The target is a MerR family transcriptional regulator from Bacillaceae.

Target sequence: MKECFSIGEVSRLFNVKISALRYYDEIGLLKPEYKDGQTNYRYYSTQQFERLDTIKYLRALGLPINKLLDFYNSQNTNTLLHLLKSQQAEIDR

Starting minibinder sequence: SRRRRRRREFRSILLKLLRAPPSERSEGFAEVARFREEVKDEEDEQLKEMVDIASRAKKKPKKVRAIARALLAILEVDERKERERERERQ

The predicted pose of the binder on its target:
């Protein structure tokens, strides 16, 4: 009994624009679990929800997309840590 | 390892902060303060920086969940890297 959610459903659940989700797929930040071969619709699994939620929070903290890519694709955690320290010290950004 | 154990302990504290309503966060932050003292002499500098970030989040209640989520993500990625390093040593 596998639950998969369309890009529209995920957009509503997380309050994230469909265009942002398409962009995340395009750049490799968050790829859908599968894409339907006939409709080309993007589908996401519940296992991806934690990663999407994390992306949402990090973007809200002001982390640039290229730093998110470094974090997930190159496993560069020190840059994110440094950004968190600077964001907490100075909030008016 | 000791490094991995300490990071799992911190992860547990962060999960409590993430899941507690704002009115119930005081115990979670007391745990952060206690943990900060426990690890102050550890060699894991990144962990100590993360604990400091978590401790300072107390002053920014609207940002607590975002900060806790970010720290949890860092712990997850670093743990994955450590597991890969262990496989390479074999």
């Amino acid at each position: 009994m596998k639950e998969c959610f369309s890009i529209g459903e995920v957009s509503r659940l997380f309050n994230v624009k469909i265009s942002a989700l398409r962009y995340y797929d395009e750049i490799g930040l968050l790829k859908p679990e599968y894409k339907d071969g006939q409709t080309n619709y993007r589908y996401y699994s519940t296992q991806q929800f934690e990663r999407l939620d994390t992306i949402k929070y990090l973007r809200a903290l002001g982390l640039p997309i290229n730093k998110l890519l470094d974090f997930y694709n190159s496993q560069n955690t020190n840059t994110l840590l440094h950004l968190l320290k600077s964001q907490q010290a100075e909030i008016d950004r | 390892s000791r490094r991995r154990r300490r990071r799992r302990e911190f992860r547990s504290i962060l999960l409590k902060l993430l899941r507690a309503p704002p009115s119930e966060r005081s115990e979670g932050f007391a745990e952060v303060a206690r943990f900060r003292e426990e690890v102050k002499d550890e060699e894991d500098e990144q962990l100590k920086e993360m604990v400091d970030i978590a401790s300072r989040a107390k002053k920014k209640p609207k940002k607590v969940r975002a900060i806790a989520r970010a720290l949890l993500a860092i712990l997850e990625v670093d743990e994955r890297k450590e597991r890969e390093r262990e496989r390479e040593r074999q």

All structures and effects on binding described here are computed rather than measured.

## Candidate 1

For Q46S+I53V+A73H+E76D, the model expects binding to hold about level. Binder S46 lacks the hydrogen bond of Q46 to target T77, and the shorter V53 keeps target Q88 but leaves L81, L84 and K85. Binder H73 adds target T54 to its contact with F71, while position 76 has no steady partner either way. The gains and losses may cancel, and the starting design remains the running best.

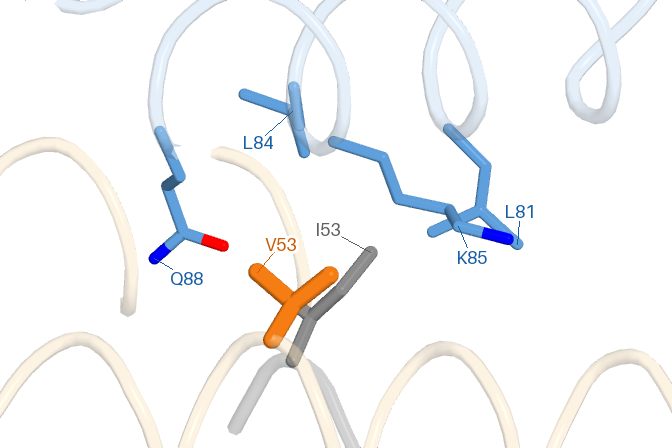
Binder swap I53V, with the old side chain gray, the new one orange, and target L81, L84, K85 and Q88 blue. Throughout, dashed lines are the polar contacts of just the one model drawn; the text goes by what most predictions agree on, which may be fewer bonds.

## Candidate 2

Where R56K is made, the binder's predicted affinity is essentially preserved. The arginine only grazes target Q88, whereas the lysine forms a salt bridge with target D92. That pairing may add little because water competes for both charges. The swap is not kept.

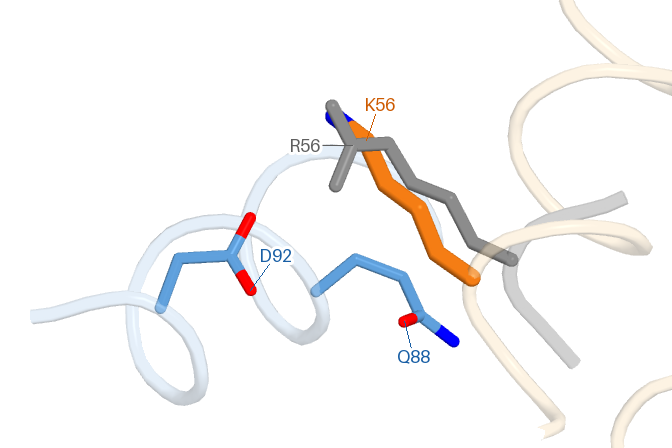
Binder swap R56K beside target Q88 and D92.

## Candidate 3

Once I67H+R69F+A70R+K81T is introduced, the modelled interaction weakens sharply, and the binder can no longer be placed reliably. R69F removes the charge that pairs with target D53, and A70R puts a long, charged side chain where alanine meets target L84. Either could be costly, but neither is separated from the swaps at binder I67, near target Q88, and binder K81, which bonds to the backbone of target Q75. The set is dropped.

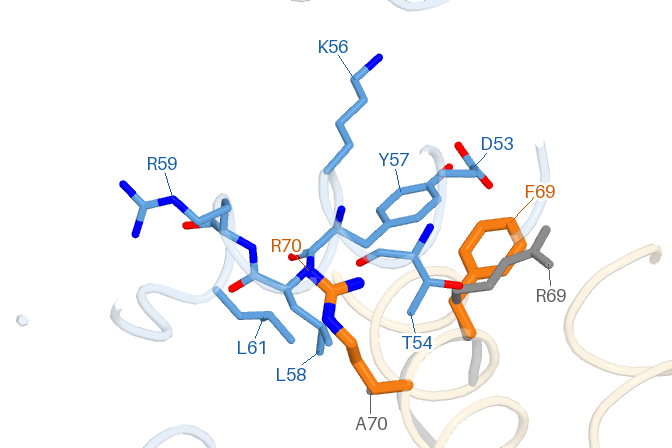
Binder swaps R69F+A70R laid onto the earlier design's pose, with target D53, T54, Y57, L58 and L61.

## Candidate 4

Predicted affinity after E49Q is about unchanged. The glutamine still rests against target L81 but gives up the glutamate's salt bridge to target K85, which suggests that this charge pair contributes little. The starting design stays in place.

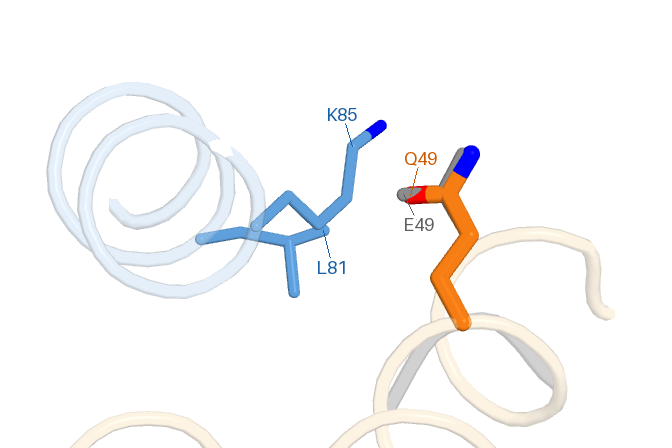
Binder swap E49Q beside target L81 and K85.

## Candidate 5

For R56L+A66L+I67F+A73L, the model expects binding to rise. Binder L56 settles against target Q88, which the arginine only brushes. In the binder's fourth helix, L66 adds target A60 to Y57 and L61, F67 engages target L61 and Q88, and L73 reaches target L80 as well as F71.

Larger nonpolar side chains plausibly bury more of this mostly hydrophobic surface, although no single swap can be credited. All four are carried into the new running best.

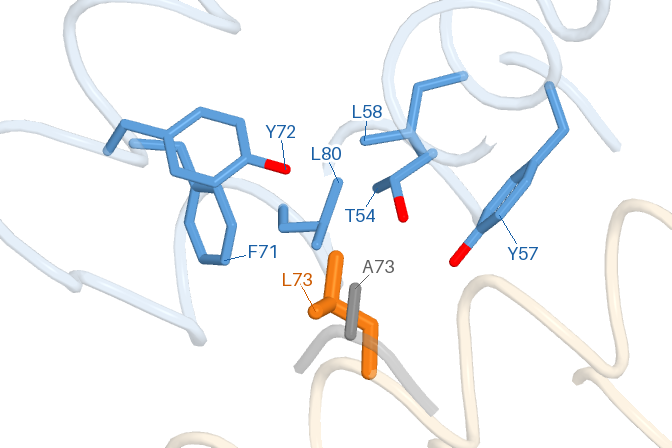
Binder swap A73L among target T54, Y57, L58, F71, Y72 and L80.

## Candidate 6

Where E49K is made, computed affinity stays about the same. Glutamate and lysine both lie against target L81 from the binder's third helix. Tolerance of a reversed charge, as of neutral glutamine earlier, suggests that the contact relies on the side chain's hydrocarbon stem. The running best keeps E49.

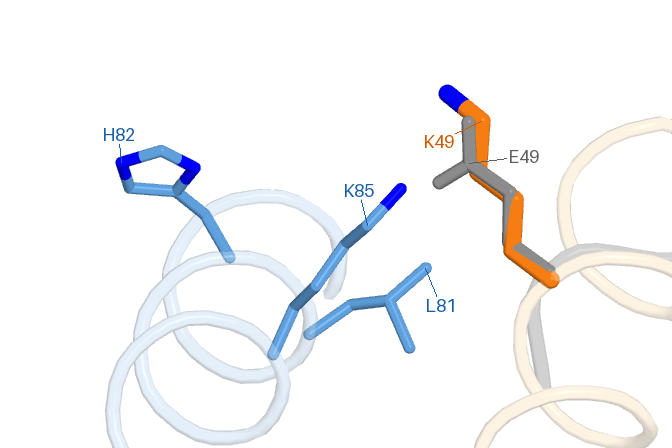
Binder swap E49K beside target L81, H82 and K85.

## Candidate 7

Once Q46W+A57M+A70F+K81Q is introduced, the predicted interaction becomes far weaker, with no dependable arrangement of the complex. In the running best, binder Q46 hydrogen-bonds to target T77 and N78, A57 skims target Q88, A70 meets target L84, and K81 bonds to the backbone of target Q75. Bulky replacements may crowd these sites, particularly at position 70, but the cause is not isolated. None is retained.

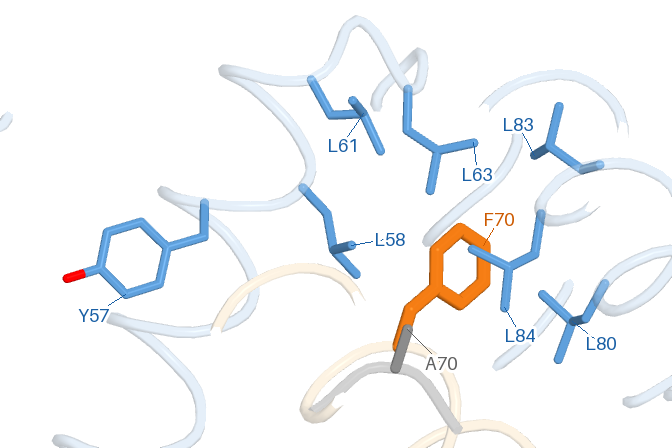
Binder swap A70F among target Y57, L58, L61, L80 and L84.

## Candidate 8

Predicted affinity after L56D+A57F+L71V+L73Q is greatly reduced, and the binder's placement is uncertain. Polar side chains replace binder L56, which covers target Q88, and binder L73, which covers target F71 and L80. Lost nonpolar burial is a reasonable explanation, though the swaps at binder A57 and L71, in marginal contact with target Q88 and L84 respectively, may contribute. The running best stands.

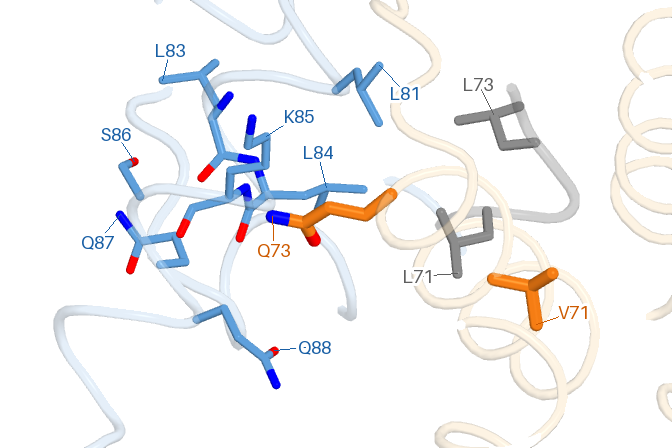
Binder swaps L71V+L73Q laid onto the earlier design's pose, with target L81, L84, K85 and Q88.

## Candidate 9

For I74Y, the model expects binding to fall steeply. Binder I74, in the fourth helix, nestles against target T77, L80 and L81, whereas the tyrosine variant yields no trustworthy complex. This lone swap suggests a site that suits an aliphatic side chain and has little room for a hydroxyl-bearing ring. Isoleucine stays.

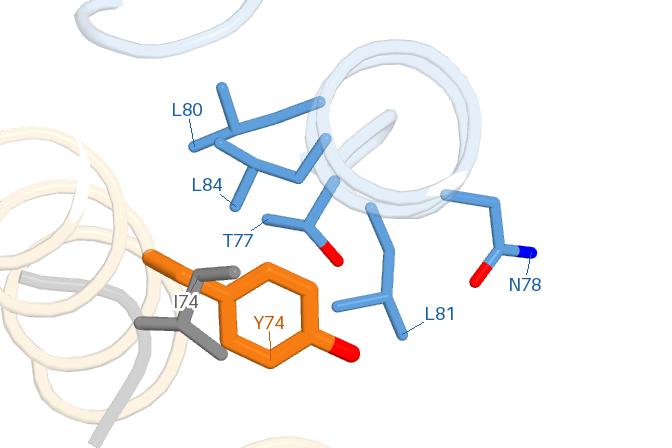
Binder swap I74Y among target T77, N78, L80, L81 and L84.

## Candidate 10

Where Q46R+E49P+K60E+K63H is made, predicted affinity drops heavily, and the new contacts cannot be assigned. Proline may distort the binder's third helix close to where Q46 bonds to target T77 and N78. In the binder's loop, both replaced lysines touch target I91, and K60E could turn a salt bridge with target D92 into repulsion. These possibilities are not separated, and the set is discarded.

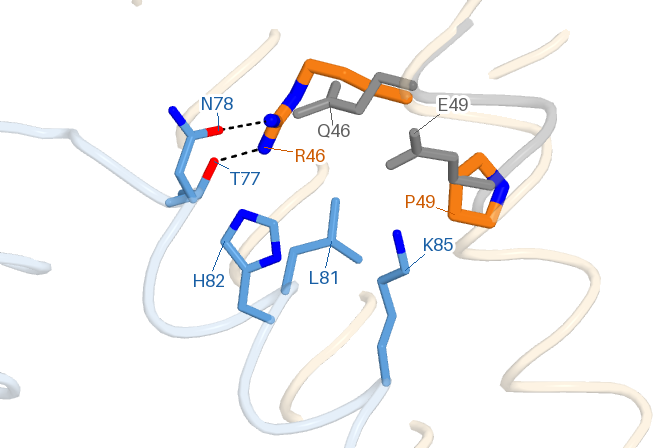
Binder swaps Q46R+E49P beside target T77, N78, L81, H82 and K85.

## Candidate 11

Once K60Q is introduced, the modelled interaction strengthens. This binder loop position keeps its contact with target I91 and loses its salt bridge to target D92, while binder I53 regains packing against target Q88. A neutral, polar side chain may be easier than a charged one to seat beside the target's isoleucine. Q60 joins the running best.

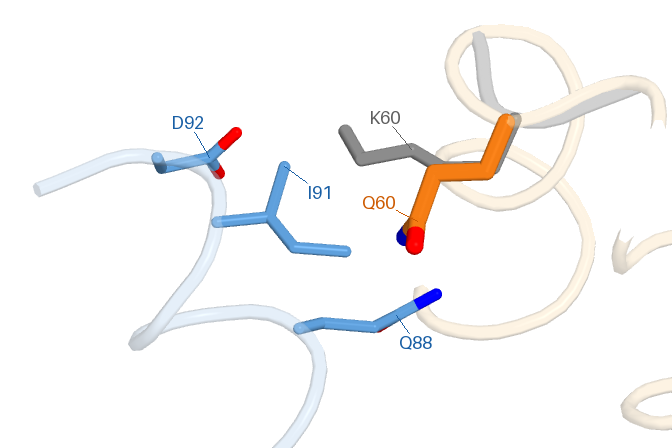
Binder swap K60Q beside target Q88, I91 and D92.

## Candidate 12

Computed affinity after Q60L is much reduced. Leucine touches target I91 just as glutamine does, so the local contact does not explain the result. Farther away, binder R69 loses its backbone hydrogen bond with target Y57, and binder L73 leaves target L80. The loop residue may therefore influence how the fourth helix sits. Glutamine is retained.

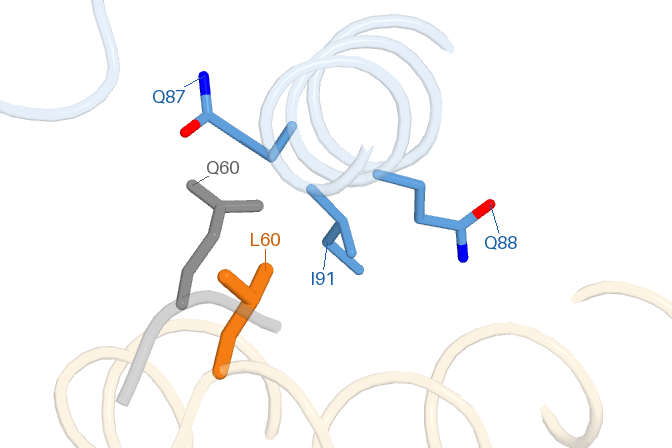
Binder swap Q60L beside target Q87, Q88 and I91.

## Candidate 13

For L66V, the model expects binding to fall sharply. Valine keeps target Y57 and L61 but no longer reaches A60. Binder R69 again loses its hydrogen bond with target Y57 and binder L73 its contact with target L80, although binder V77 gains target Q75. Leucine's longer reach and greater preference for helices may both matter, and it stays.

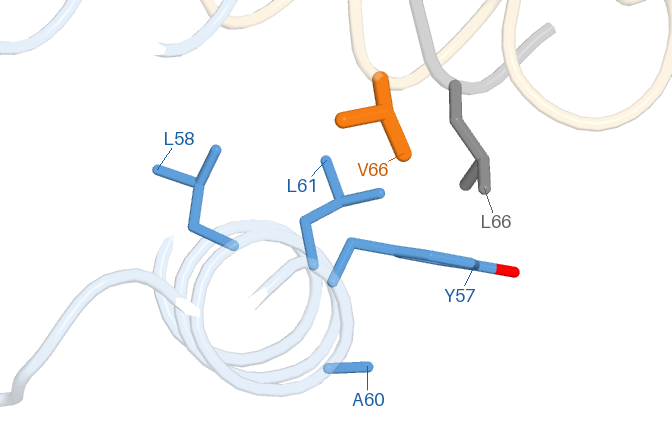
Binder swap L66V among target Y57, L58, A60 and L61.

## Candidate 14

Where I53V+L66T+I74L+K81R is made, the binder's predicted affinity declines. Binder T66, like valine, misses target A60, and binder V53 stops packing against target L81 and Q88. Binder L74 preserves the contacts with target T77, L80 and L81, and binder R81 still bonds to the backbone of target Q75. Given L66V, position 66 is a plausible source of the loss, but this set cannot establish that. It is not adopted.

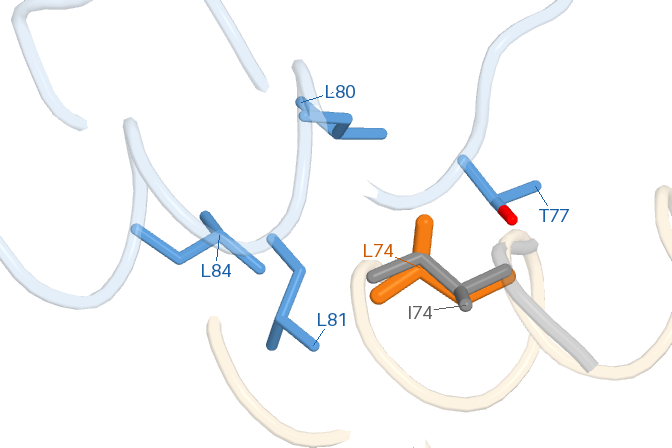
Binder swap I74L among target T77, L80, L81 and L84.

## Candidate 15

Once I53V is introduced alone, the computed interaction strengthens. Valine trades contacts with target L81 and K85 for L84, keeping both the packing and the backbone hydrogen bond with Q88. Binder M50 now meets target L81, binder K59 forms a salt bridge with target D92, and binder Q60 hydrogen-bonds to target Q87.

The smaller side chain may let the third helix settle more favorably. In candidates 1 and 14, companion swaps or different surroundings may mask this benefit. V53 enters the running best.

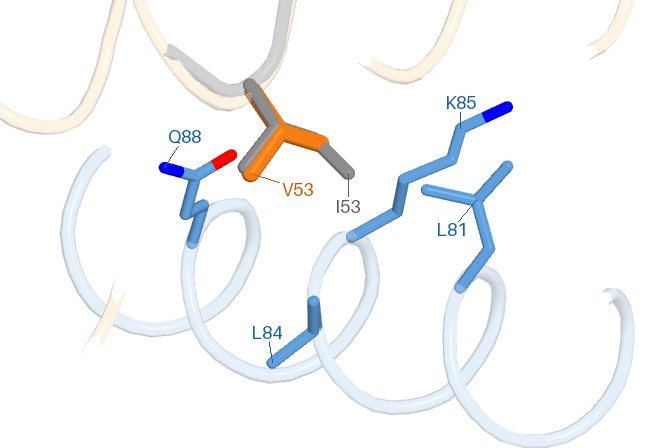
Binder swap I53V beside target L81, L84, K85 and Q88.

## Candidate 16

Predicted affinity after E49K+A57E+Q60V+L66N is reduced. Binder N66 bonds to the backbone of target Y57 but gives up packing against Y57 and A60, and binder V60 loses the hydrogen bond to target Q87. Binder K49 lacks the salt bridge to target K85, while binder position 57 stays at the fringe of target Q88. Earlier single swaps point toward positions 60 and 66, without settling the cause. The set is not kept.

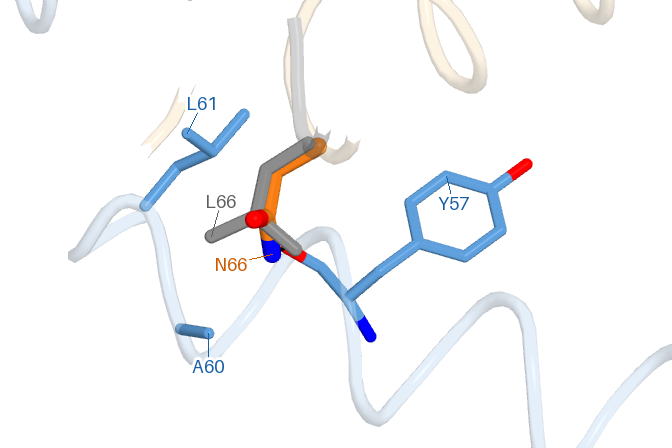
Binder swap L66N beside target Y57, A60 and L61.

## The resulting design

The best design overall is candidate 15, which carries I53V+R56L+K60Q+A66L+I67F+A73L and is predicted to bind far better than the start, through a confidently modelled interface.

Final sequence: SRRRRRRREFRSILLKLLRAPPSERSEGFAEVARFREEVKDEEDEQLKEMVDVASLAKKQPKKVRLFARALLLILEVDERKERERERERQ

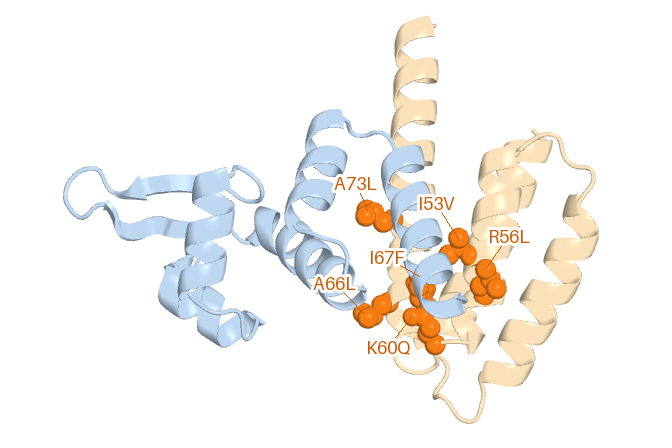
The whole final complex, with the target pale blue, the binder pale orange, and side chains that differ from the start as orange spheres.

## What the predictions favor

The predictions favor a nonpolar face on the binder's fourth helix, where L66, F67, A70, L73 and I74 cover target Y57, A60, L61, F71, L80, L81 and L84. Single swaps support leucine over valine at 66 and isoleucine over tyrosine at 74. On the third helix, valine is preferred to isoleucine at 53, against target L84 and Q88. Binder L56, F67 and L73 are supported only as part of a group.

At binder loop position 60, neutral, polar glutamine is favored over lysine and strongly over leucine. Other polar contacts surround the core: binder Q46 and D78 with target T77, binder R69 with target D53, and binder K81 with target Q75, though none is tested alone. Charge at binder position 49, or a salt bridge from 56, makes little predicted difference.

The predictions argue against tyrosine at binder position 74, short branched or polar residues at 66, and aliphatic residues at 60. More tentatively, since the evidence comes from combined swaps, they disfavor bulk in place of binder A57 or A70, polar replacements for L56 and L73, and proline within the third helix.